# A minibinder for a basic patch on glutaryl-CoA dehydrogenase

## The site and its chemistry

The target was glutaryl-CoA dehydrogenase from Burkholderiaceae, possibly one domain of it, and the binder was a minibinder of 94 residues. The site mixes three kinds of surface. One is a helical face with L96 and L100 on it. Another is a strand segment, K179 to R184, rich in positive charge. The third is a loop, L68 to D72, with K69 in it and R58 nearby. A binder therefore has to cover greasy side chains, answer several lysines and arginines, and satisfy exposed backbone, all at once.

The starting design met this with a strongly acidic chain. Its loop from P55 to D65 lay along the target's basic strand, its strand 5 ran beside L100 and G101, and its helix 3 covered the leucines, R58 and M70. Structures and binding effects alike were computed, the effects by scoring modelled interfaces, and nothing here was measured.

Target sequence: MNFTPTEDQALMVSAAKRMVQLRIDPILERHPKDRPLPKSAMLEIFKEFAELGITAPRLPVEAGGGGLKMLDYGMILEQLPPVVALSLASHEGTILRIHLGCPDAIRDRYLPDLIAGRKIACTANTEANAGSDSGAIRTRLEMEGEDAYLTGCKMWITNASIADVINVSCTIGADDNGKPVTRRALVDRSEVVGPAKLNLPEWTQRRSLVQT

Starting binder sequence: GIEAVYKKLKKVFDEYGLDISDLEEEEIDEDDKEYSIYVSKKDGDSSFRLKLGKPEYSNDFEPDDIFVDLDNLDKRDDVIDVLADFVLDELDNN

This is the structural model for those sequences.
């Protein structure tokens, strides 16, 4: 921290500190420190984040966001307990990726619940491949009629076990030169049939997601 | 068109201290195109790739690319500022 905050920034930091002391810390204290928080506790915390306006801080207010800049967001994250700050950052980054990269129908369907803290999001890019070839995504998306099947294993994904909405990088095959054709699939966990673990080698989704 | 969007991107990104490359164009088929822009801080050596296209046909993504729907850039005044701020954050944290 090598700058002086404005009055507005100082007020936001103070509000975040009060939220942590009065709202977040009591939730954390009700749960064992030697294991992850259950989803219900994280949703309680995310609703407090939404009440402070920090689930989508960098979206404009007209889009339901907080209207903040990167510097202001970083100052707020510094006030949060680390166990939840990383979860909020993953959630907020996924909101930004949906806002920027999805069509109107997908944004309208998913963003309101995420901004309100009623649902949790994450982005799943990293794979546990032994190879170091760049761009070698092995998670694959296959269509059978109206059903979509997503098969693969993602690693190091913050919020993966509790997320309702997952932005997944995947491949649908190779082009004529053998280069993978990549897509992003937006997975709605409530529509997934079968095992719901992203770290498993196989994962089935019966709804279309979105691709494209 | 895309030339007007690029000029606006360049102007706004400059205000955020970001340099952007020339547009790299890729034809997907006769009617569909995709664009790439590399973004860096004015005092930085690393760059970050933006892919500008449509979700239904865009290819050749790296996992860390930021994909932006071209319709969003055309339709929404807020998107370029949100994008610039997000890219600056990604460059600072990665």
């Amino acid at each position: 921290m090598n700058f002086t905050p404005t009055e507005d920034q100082a007020l936001m930091v103070s509000a975040a500190k009060r939220m942590v002391q009065l709202r977040i810390d009591p939730i954390l204290e009700r749960h064992p420190k030697d294991r992850p928080l259950p989803k219900s506790a994280m949703l309680e915390i995310f609703k407090e984040f939404a009440e402070l306006g920090i689930t989508a801080p960098r979206l404009p207010v007209e889009a339901g966001g907080g209207g903040l800049k990167m510097l202001d967001y970083g100052m707020i994250l510094e006030q949060l307990p680390p166990v939840v700050a990383l979860s909020l950052a993953s959630h907020e980054g996924t909101i930004l990726r949906i806002h920027l990269g999805c069509p109107d129908a997908i944004r309208d369907r998913y963003l309101p619940d995420l901004i309100a803290g009623r649902k949790i999001a994450c982005t799943a890019n990293t794979e546990a491949n032994a190879g170091s070839d760049s761009g070698a995504i092995r998670t694959r998306l296959e269509m059978e009629g109206e059903d979509a099947y997503l098969t693969g294993c993602k690693m190091w994904i913050t919020n993966a076990s509790i997320a309702d909405v997952i932005n997944v990088s995947c491949t649908i095959g190779a082009d004529d030169n053998g280069k993978p054709v990549t897509r992003r699939a937006l997975v709605d966990r409530s529509e997934v049939v079968g095992p719901a673990k992203l770290n498993l080698p196989e994962w089935t989704q019966r709804r279309s997601l979105v691709q494209t | 068109g895309i030339e007007a969007v690029y000029k606006k991107l360049k102007k706004v990104f400059d205000e955020y201290g970001l340099d952007i490359s020339d547009l790299e164009e890729e034809e997907i088929d006769e009617d569909d195109k995709e664009y790439s822009i590399y973004v860096s801080k004015k005092d930085g050596d690393s760059s970050f790739r933006l892919k500008l296209g449509k979700p239904e046909y865009s290819n050749d993504f790296e996992p860390d690319d930021i994909f932006v729907d071209l319709d969003n850039l055309d339709k929404r005044d807020d998107v370029i500022d949100v994008l610039a701020d997000f890219v600056l954050d990604e460059l600072d944290n990665n």

## Helix 3 and the loop before strand 5

The first design carried one substitution, F86V, and was inferior by the score. F86 sits on helix 3, where its ring lay against the target's L96, R97 and L100. The variant's own contacts could not be modelled reliably. A likely reason is size: valine is smaller than phenylalanine and has no aromatic ring, so it should cover less of that surface. The starting design remained the current lead.

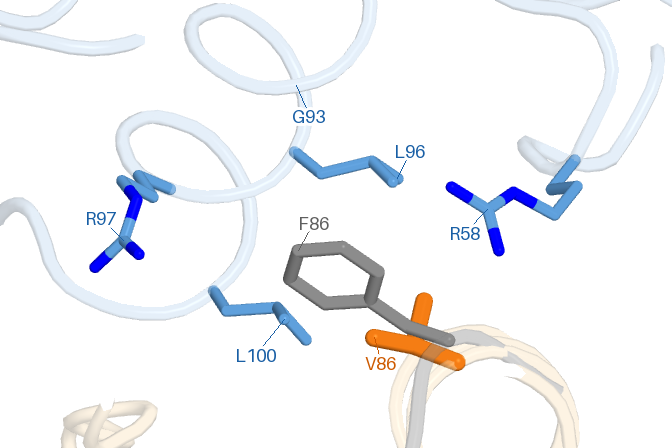
Close-up of F86V, with the old side chain in gray, the new one in orange and the target's R58, G93, L96, R97 and L100 in blue. Dashes in these pictures mark polar contacts in a single prediction; some don't hold up in repeat predictions, and the text doesn't count them.

The next substitution was D65N, in the loop before strand 5, and this design was predicted to bind far worse. The backbone of D65 had hydrogen-bonded to the target's R97 and R184. Asparagine is almost the same size as aspartate but neutral, so the loss of a negative charge near two arginines may be what hurt. The variant's interface was not resolved with confidence, so this stays an inference, and the lead was unchanged.

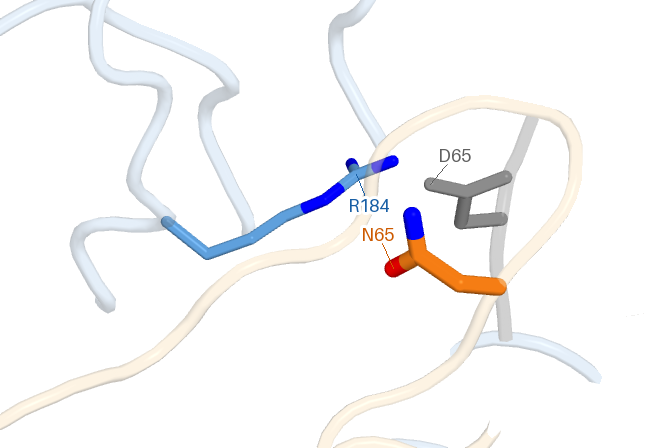
Close-up of D65N beside the target's R184.

Three substitutions then came together: D60N, F67T and D78E. The design was inferior by the score, and the lead stood. D60 had formed a salt bridge with the target's K179, F67 on strand 5 had covered G101, and D78 on helix 3 had rested against P60. Threonine is smaller than phenylalanine and not aromatic, so poorer cover of G101 is plausible. Without a trustworthy model of the variant, though, the loss cannot be divided among the three.

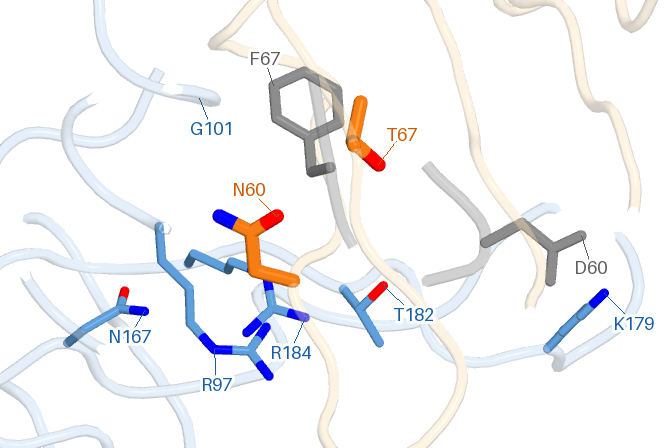
Close-up of D60N and F67T, laid onto the earlier design's pose, with the target's R97, G101, N167, K179, T182 and R184.

## The outer face of helix 3

V82A, D85P and D89E were introduced together, and the result was predicted to bind far worse than the lead, which was kept. V82 had only light contact with a group of target residues including L59, L96 and H99. D85 and D89 had both formed salt bridges with R58. D89E kept its charge, whereas D85P put a proline into a helix, which generally disfavors helical structure. That is a reasonable suspect, but no variant separated it from the other two, and the new contacts could not be modelled with confidence.

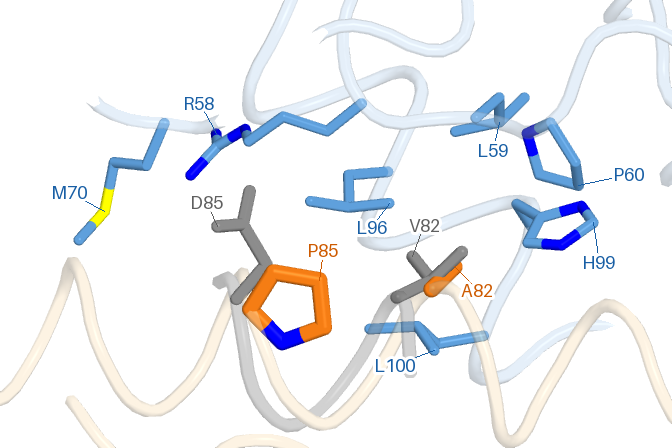
Close-up of V82A and D85P, with the target's R58, L59, P60, M70, L96, H99 and L100.

D81E was made alone and was superior by the score, so it became the current lead. D81 had made no lasting contact with the target, while E81 formed a salt bridge with K69. Glutamate keeps the negative charge on a longer side chain, which probably let it reach the lysine.

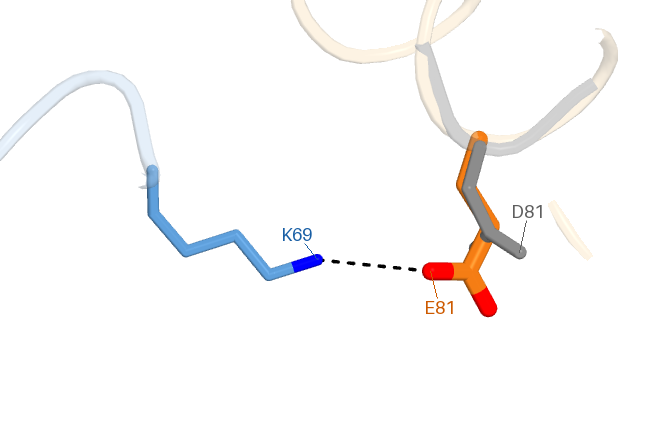
Close-up of D81E beside the target's K69.

## From the strand-facing loop to both helices

The next design combined D60E, D64S and F86W, and it was predicted to bind far worse than the lead, which was retained. The backbone hydrogen bond from D60 to the target's T182 disappeared, leaving E60 with only glancing contact there. S64 made no steady contact. W86 still covered L96, R97 and L100, just as F86 had, so the contacts at that position do not account for the drop. Elsewhere, F67 lost G101 and E81 lost its salt bridge with K69. Tryptophan's greater bulk may have shifted the fit, but the three changes were not separated.

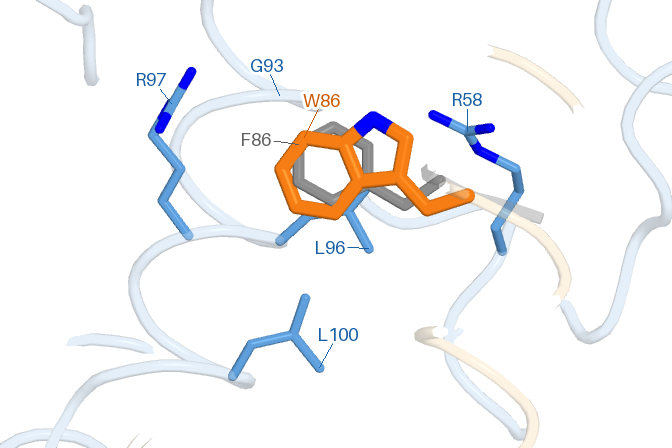
Close-up of F86W, with the target's R58, G93, L96, R97 and L100.

Then came S58A, K75F and V82L in one design, again inferior by the score, and the lead was kept. A58 gained a backbone hydrogen bond to the target's R183, and F75, like K75 before it, found no steady partner. L82 left L59 and lay against R58 and L96 instead. Y16 lost its hydrogen bond to K69, and N72 lost one to the backbone of L100. Leucine's larger size may explain the move at position 82, but this design alone could not show whether that move caused the poorer result.

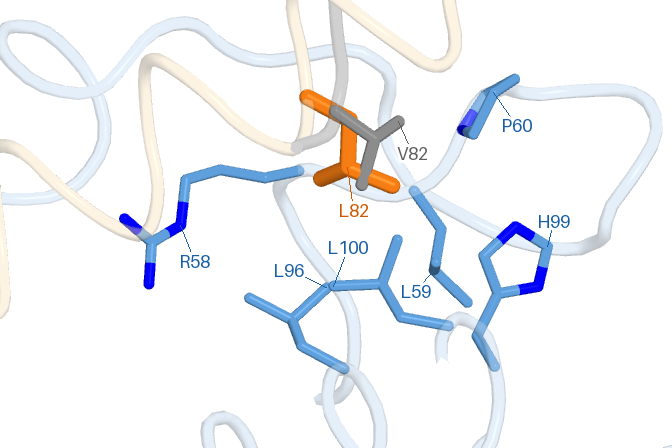
Close-up of V82L, with the target's R58, L59, P60, L96, H99 and L100.

## Position 85 and the target's 68–71 loop

D85Q, a single substitution on helix 3, was superior by the score and became the new lead. D85 had formed a salt bridge with the target's R58 and a hydrogen bond to the backbone of M70. Q85 gave up the salt bridge, stayed against R58 and K69, and hydrogen-bonded to the backbone of both L68 and M70. The longer, neutral amide seems to suit this exposed backbone better than a short acid, even though D89 and P55 each lost a contact elsewhere.

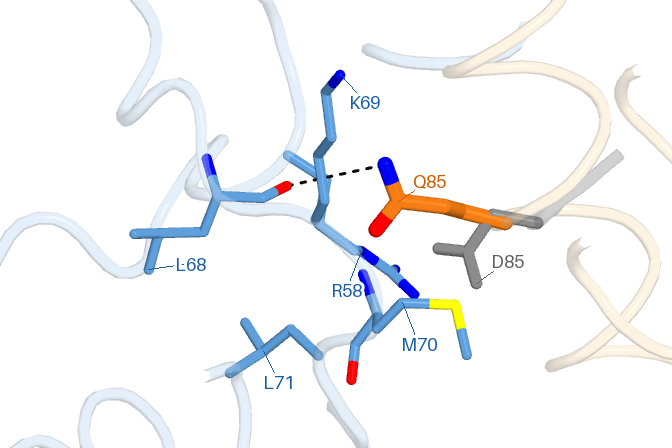
Close-up of D85Q, with the target's R58, L68, K69, M70 and L71.

The next design restored the acid at that position, Q85D, alongside N59F and D60Q. It was predicted to bind far worse, and the lead was kept. D85 regained its salt bridge with R58 but lost the bond to the backbone of L68. F59 lost the backbone hydrogen bonding that N59 had shared with T182, and Q60 lost the salt bridge with K179. Undoing D85Q probably cost something, since that change had helped by itself, but the shares of the other two are unknown.

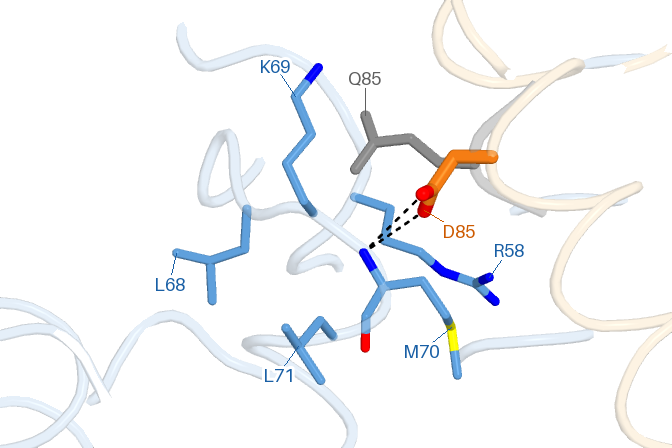
Close-up of Q85D, with the target's R58, L68, K69, M70 and L71.

## Position 82 beside L59 and H99

V82L returned, this time alone, and was predicted to bind far worse than the lead, which did not change. V82 had nestled against the target's L59 and H99. L82 turned to R58 and L96, as it had before, and E81 lost its contact with K69. Both residues are greasy, so size is the likelier problem: the spot appears to favor the smaller valine over leucine.

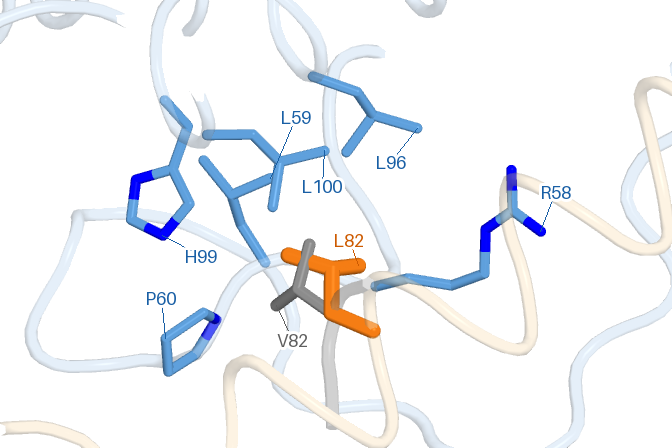
Close-up of V82L in the current lead, with the target's R58, L59, P60, L96, H99 and L100.

V82H was also tried alone, and it too was far inferior by the score, leaving the lead in place. Histidine is larger and more polar than valine, a doubtful match for a position touching L59. Its contacts could not be modelled reliably.

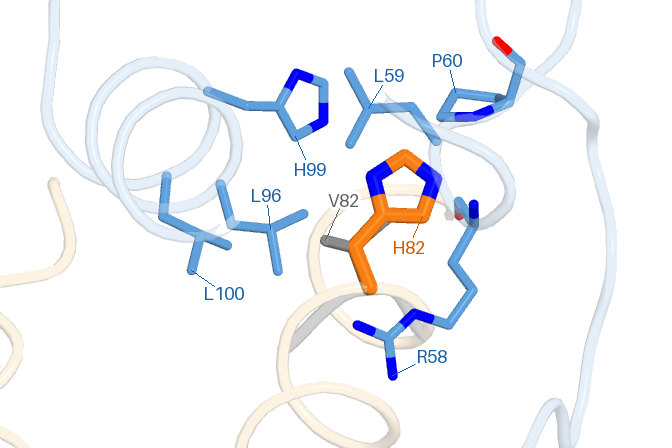
Close-up of V82H, laid onto the earlier design's pose, with the target's R58, L59, P60, L96, H99 and L100.

## Strand 5 beside L100 and G101

D69L, a single substitution on strand 5, was predicted to bind far worse, and the lead was kept. D69 had paired backbone to backbone with the target's L100 and lain against G101. Leucine could in principle keep the backbone pairing, but it replaces a polar, charged side chain with a greasy one, which may suit this stretch poorly. No reliable model showed what became of the contacts.

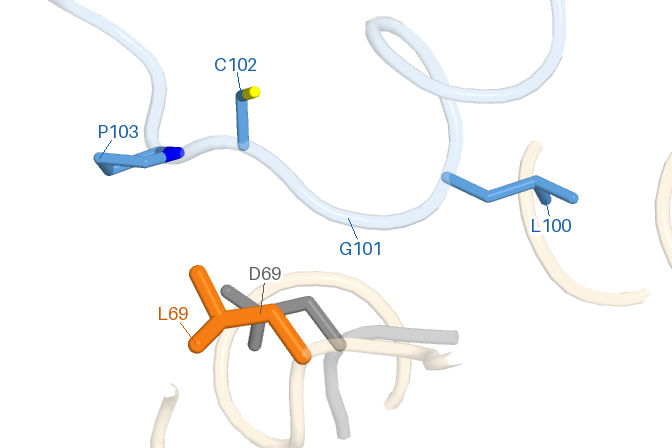
Close-up of D69L, with the target's L100, G101, C102 and P103.

D69N followed, together with D29S and D60N, and this design was superior by the score and became the current lead. N69 kept the pairing with L100, and its side chain added a hydrogen bond to the backbone of G101. N60 exchanged the salt bridge with K179 for a backbone hydrogen bond to T182, while position 29 had no steady contact before or after. The polar, neutral amide at 69 offers a plausible reason for the gain, but the three changes were never tested apart. D60N had also been part of an earlier, inferior design.

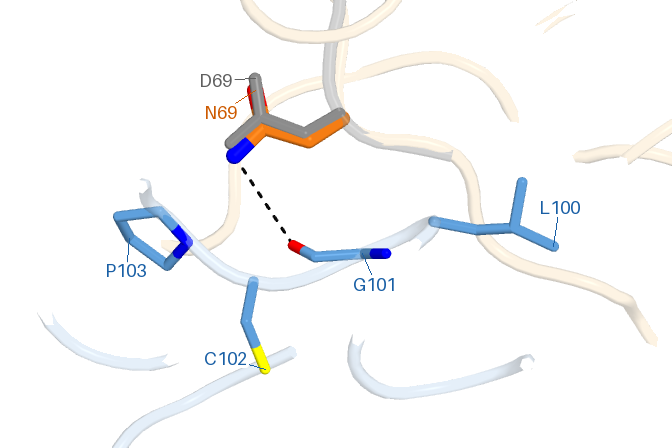
Close-up of D69N, with the target's L100, G101, C102 and P103.

## The strand-facing loop and strand 2

E26K, N59D and E62G were combined next, and the design was predicted to bind far worse than the lead, which stood. E26, on strand 2, had lightly touched the target's K179. N59 had covered V181, and the backbone of E62 had hydrogen-bonded to R184. E26K sets a positive charge near a lysine, a likely source of repulsion. The variant's pose was uncertain, however, and the three effects could not be told apart.

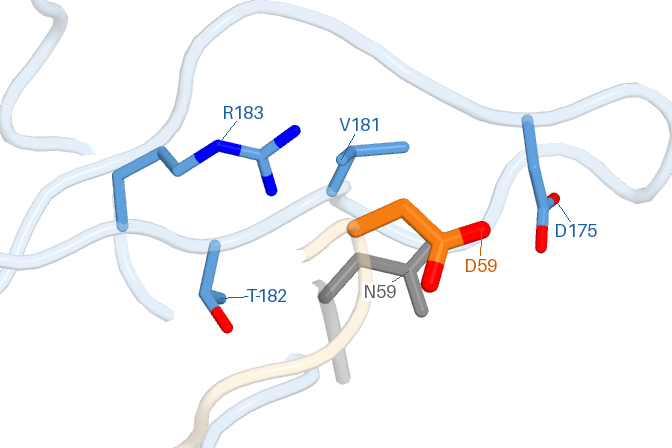
Close-up of N59D, with the target's D175, V181, T182 and R183.

Y57I, made alone in the same loop, was far inferior by the score, and the lead was kept. Y57 had only brushed against the target's R183, and I57 made no steady contact. The side-chain hydrogen bond from N69 to G101 also vanished. Losing an aromatic, partly polar side chain may matter here, but such slight contact does not fully explain so large a drop.

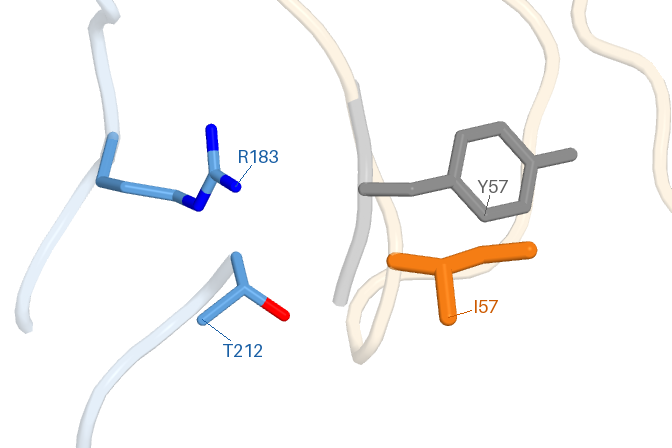
Close-up of Y57I, with the target's R183 and T212.

Finally, E26K was tested alone, and it was predicted to bind far worse, so the lead remained. K26 no longer touched K179, which fits repulsion between like charges. The hydrogen bonds from E62 to R184 and from N69 to G101 were lost as well, although N59 gained one to R183.

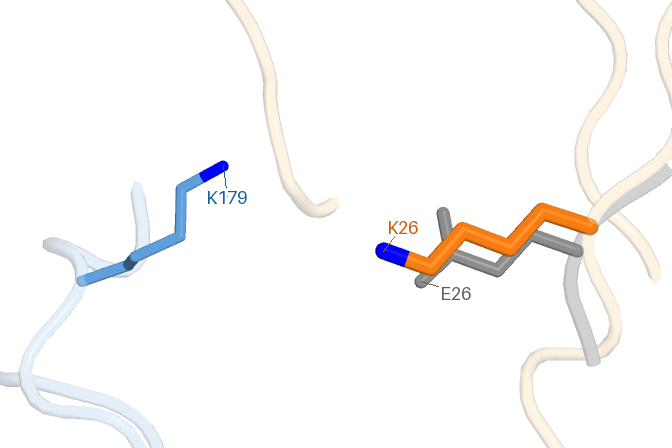
Close-up of E26K beside the target's K179.

The best design overall was therefore the one carrying D81E, D85Q, D29S, D60N and D69N. It was far superior to the starting design by the score.

Final binder sequence: GIEAVYKKLKKVFDEYGLDISDLEEEEISEDDKEYSIYVSKKDGDSSFRLKLGKPEYSNNFEPDDIFVNLDNLDKRDDVIEVLAQFVLDELDNN

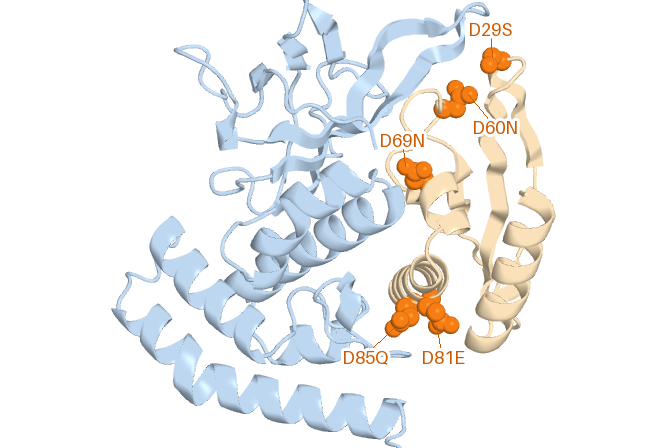
The whole final complex, with the target in pale blue, the binder in pale orange and the side chains that differ from the start as orange spheres.

## What this target wants from a binder

Against the helical face, the predictions favor phenylalanine at 86, over L96, R97 and L100. Valine there was inferior, and tryptophan appeared only in a poor combination. Position 82 favors valine: leucine and histidine each failed alone, and alanine was tried only in a group.

Near the 68–71 loop, the predictions favor glutamate at 81, within reach of K69, and glutamine at 85, which can bond to exposed backbone. Proline at 85 looks risky, though it was never isolated.

Along the basic strand, charge needs placing with care. The predictions favor keeping the acids at 65 and 26, and lysine at 26 is best avoided. Tyrosine at 57 is worth keeping, even though its contacts do not say why. At 60, asparagine belongs to the best design, but its own effect is unsettled. Changes at 59 came only in poor combinations, so asparagine remains the cautious choice.

Beside L100 and G101, position 69 favors a polar side chain. Leucine was far inferior, while asparagine came with a gain that it shared with two other changes.

The broader lesson is that negative charge suits this basic surface only where it has a partner. Where the target offers bare backbone, a neutral amide can be predicted to do better than an acid.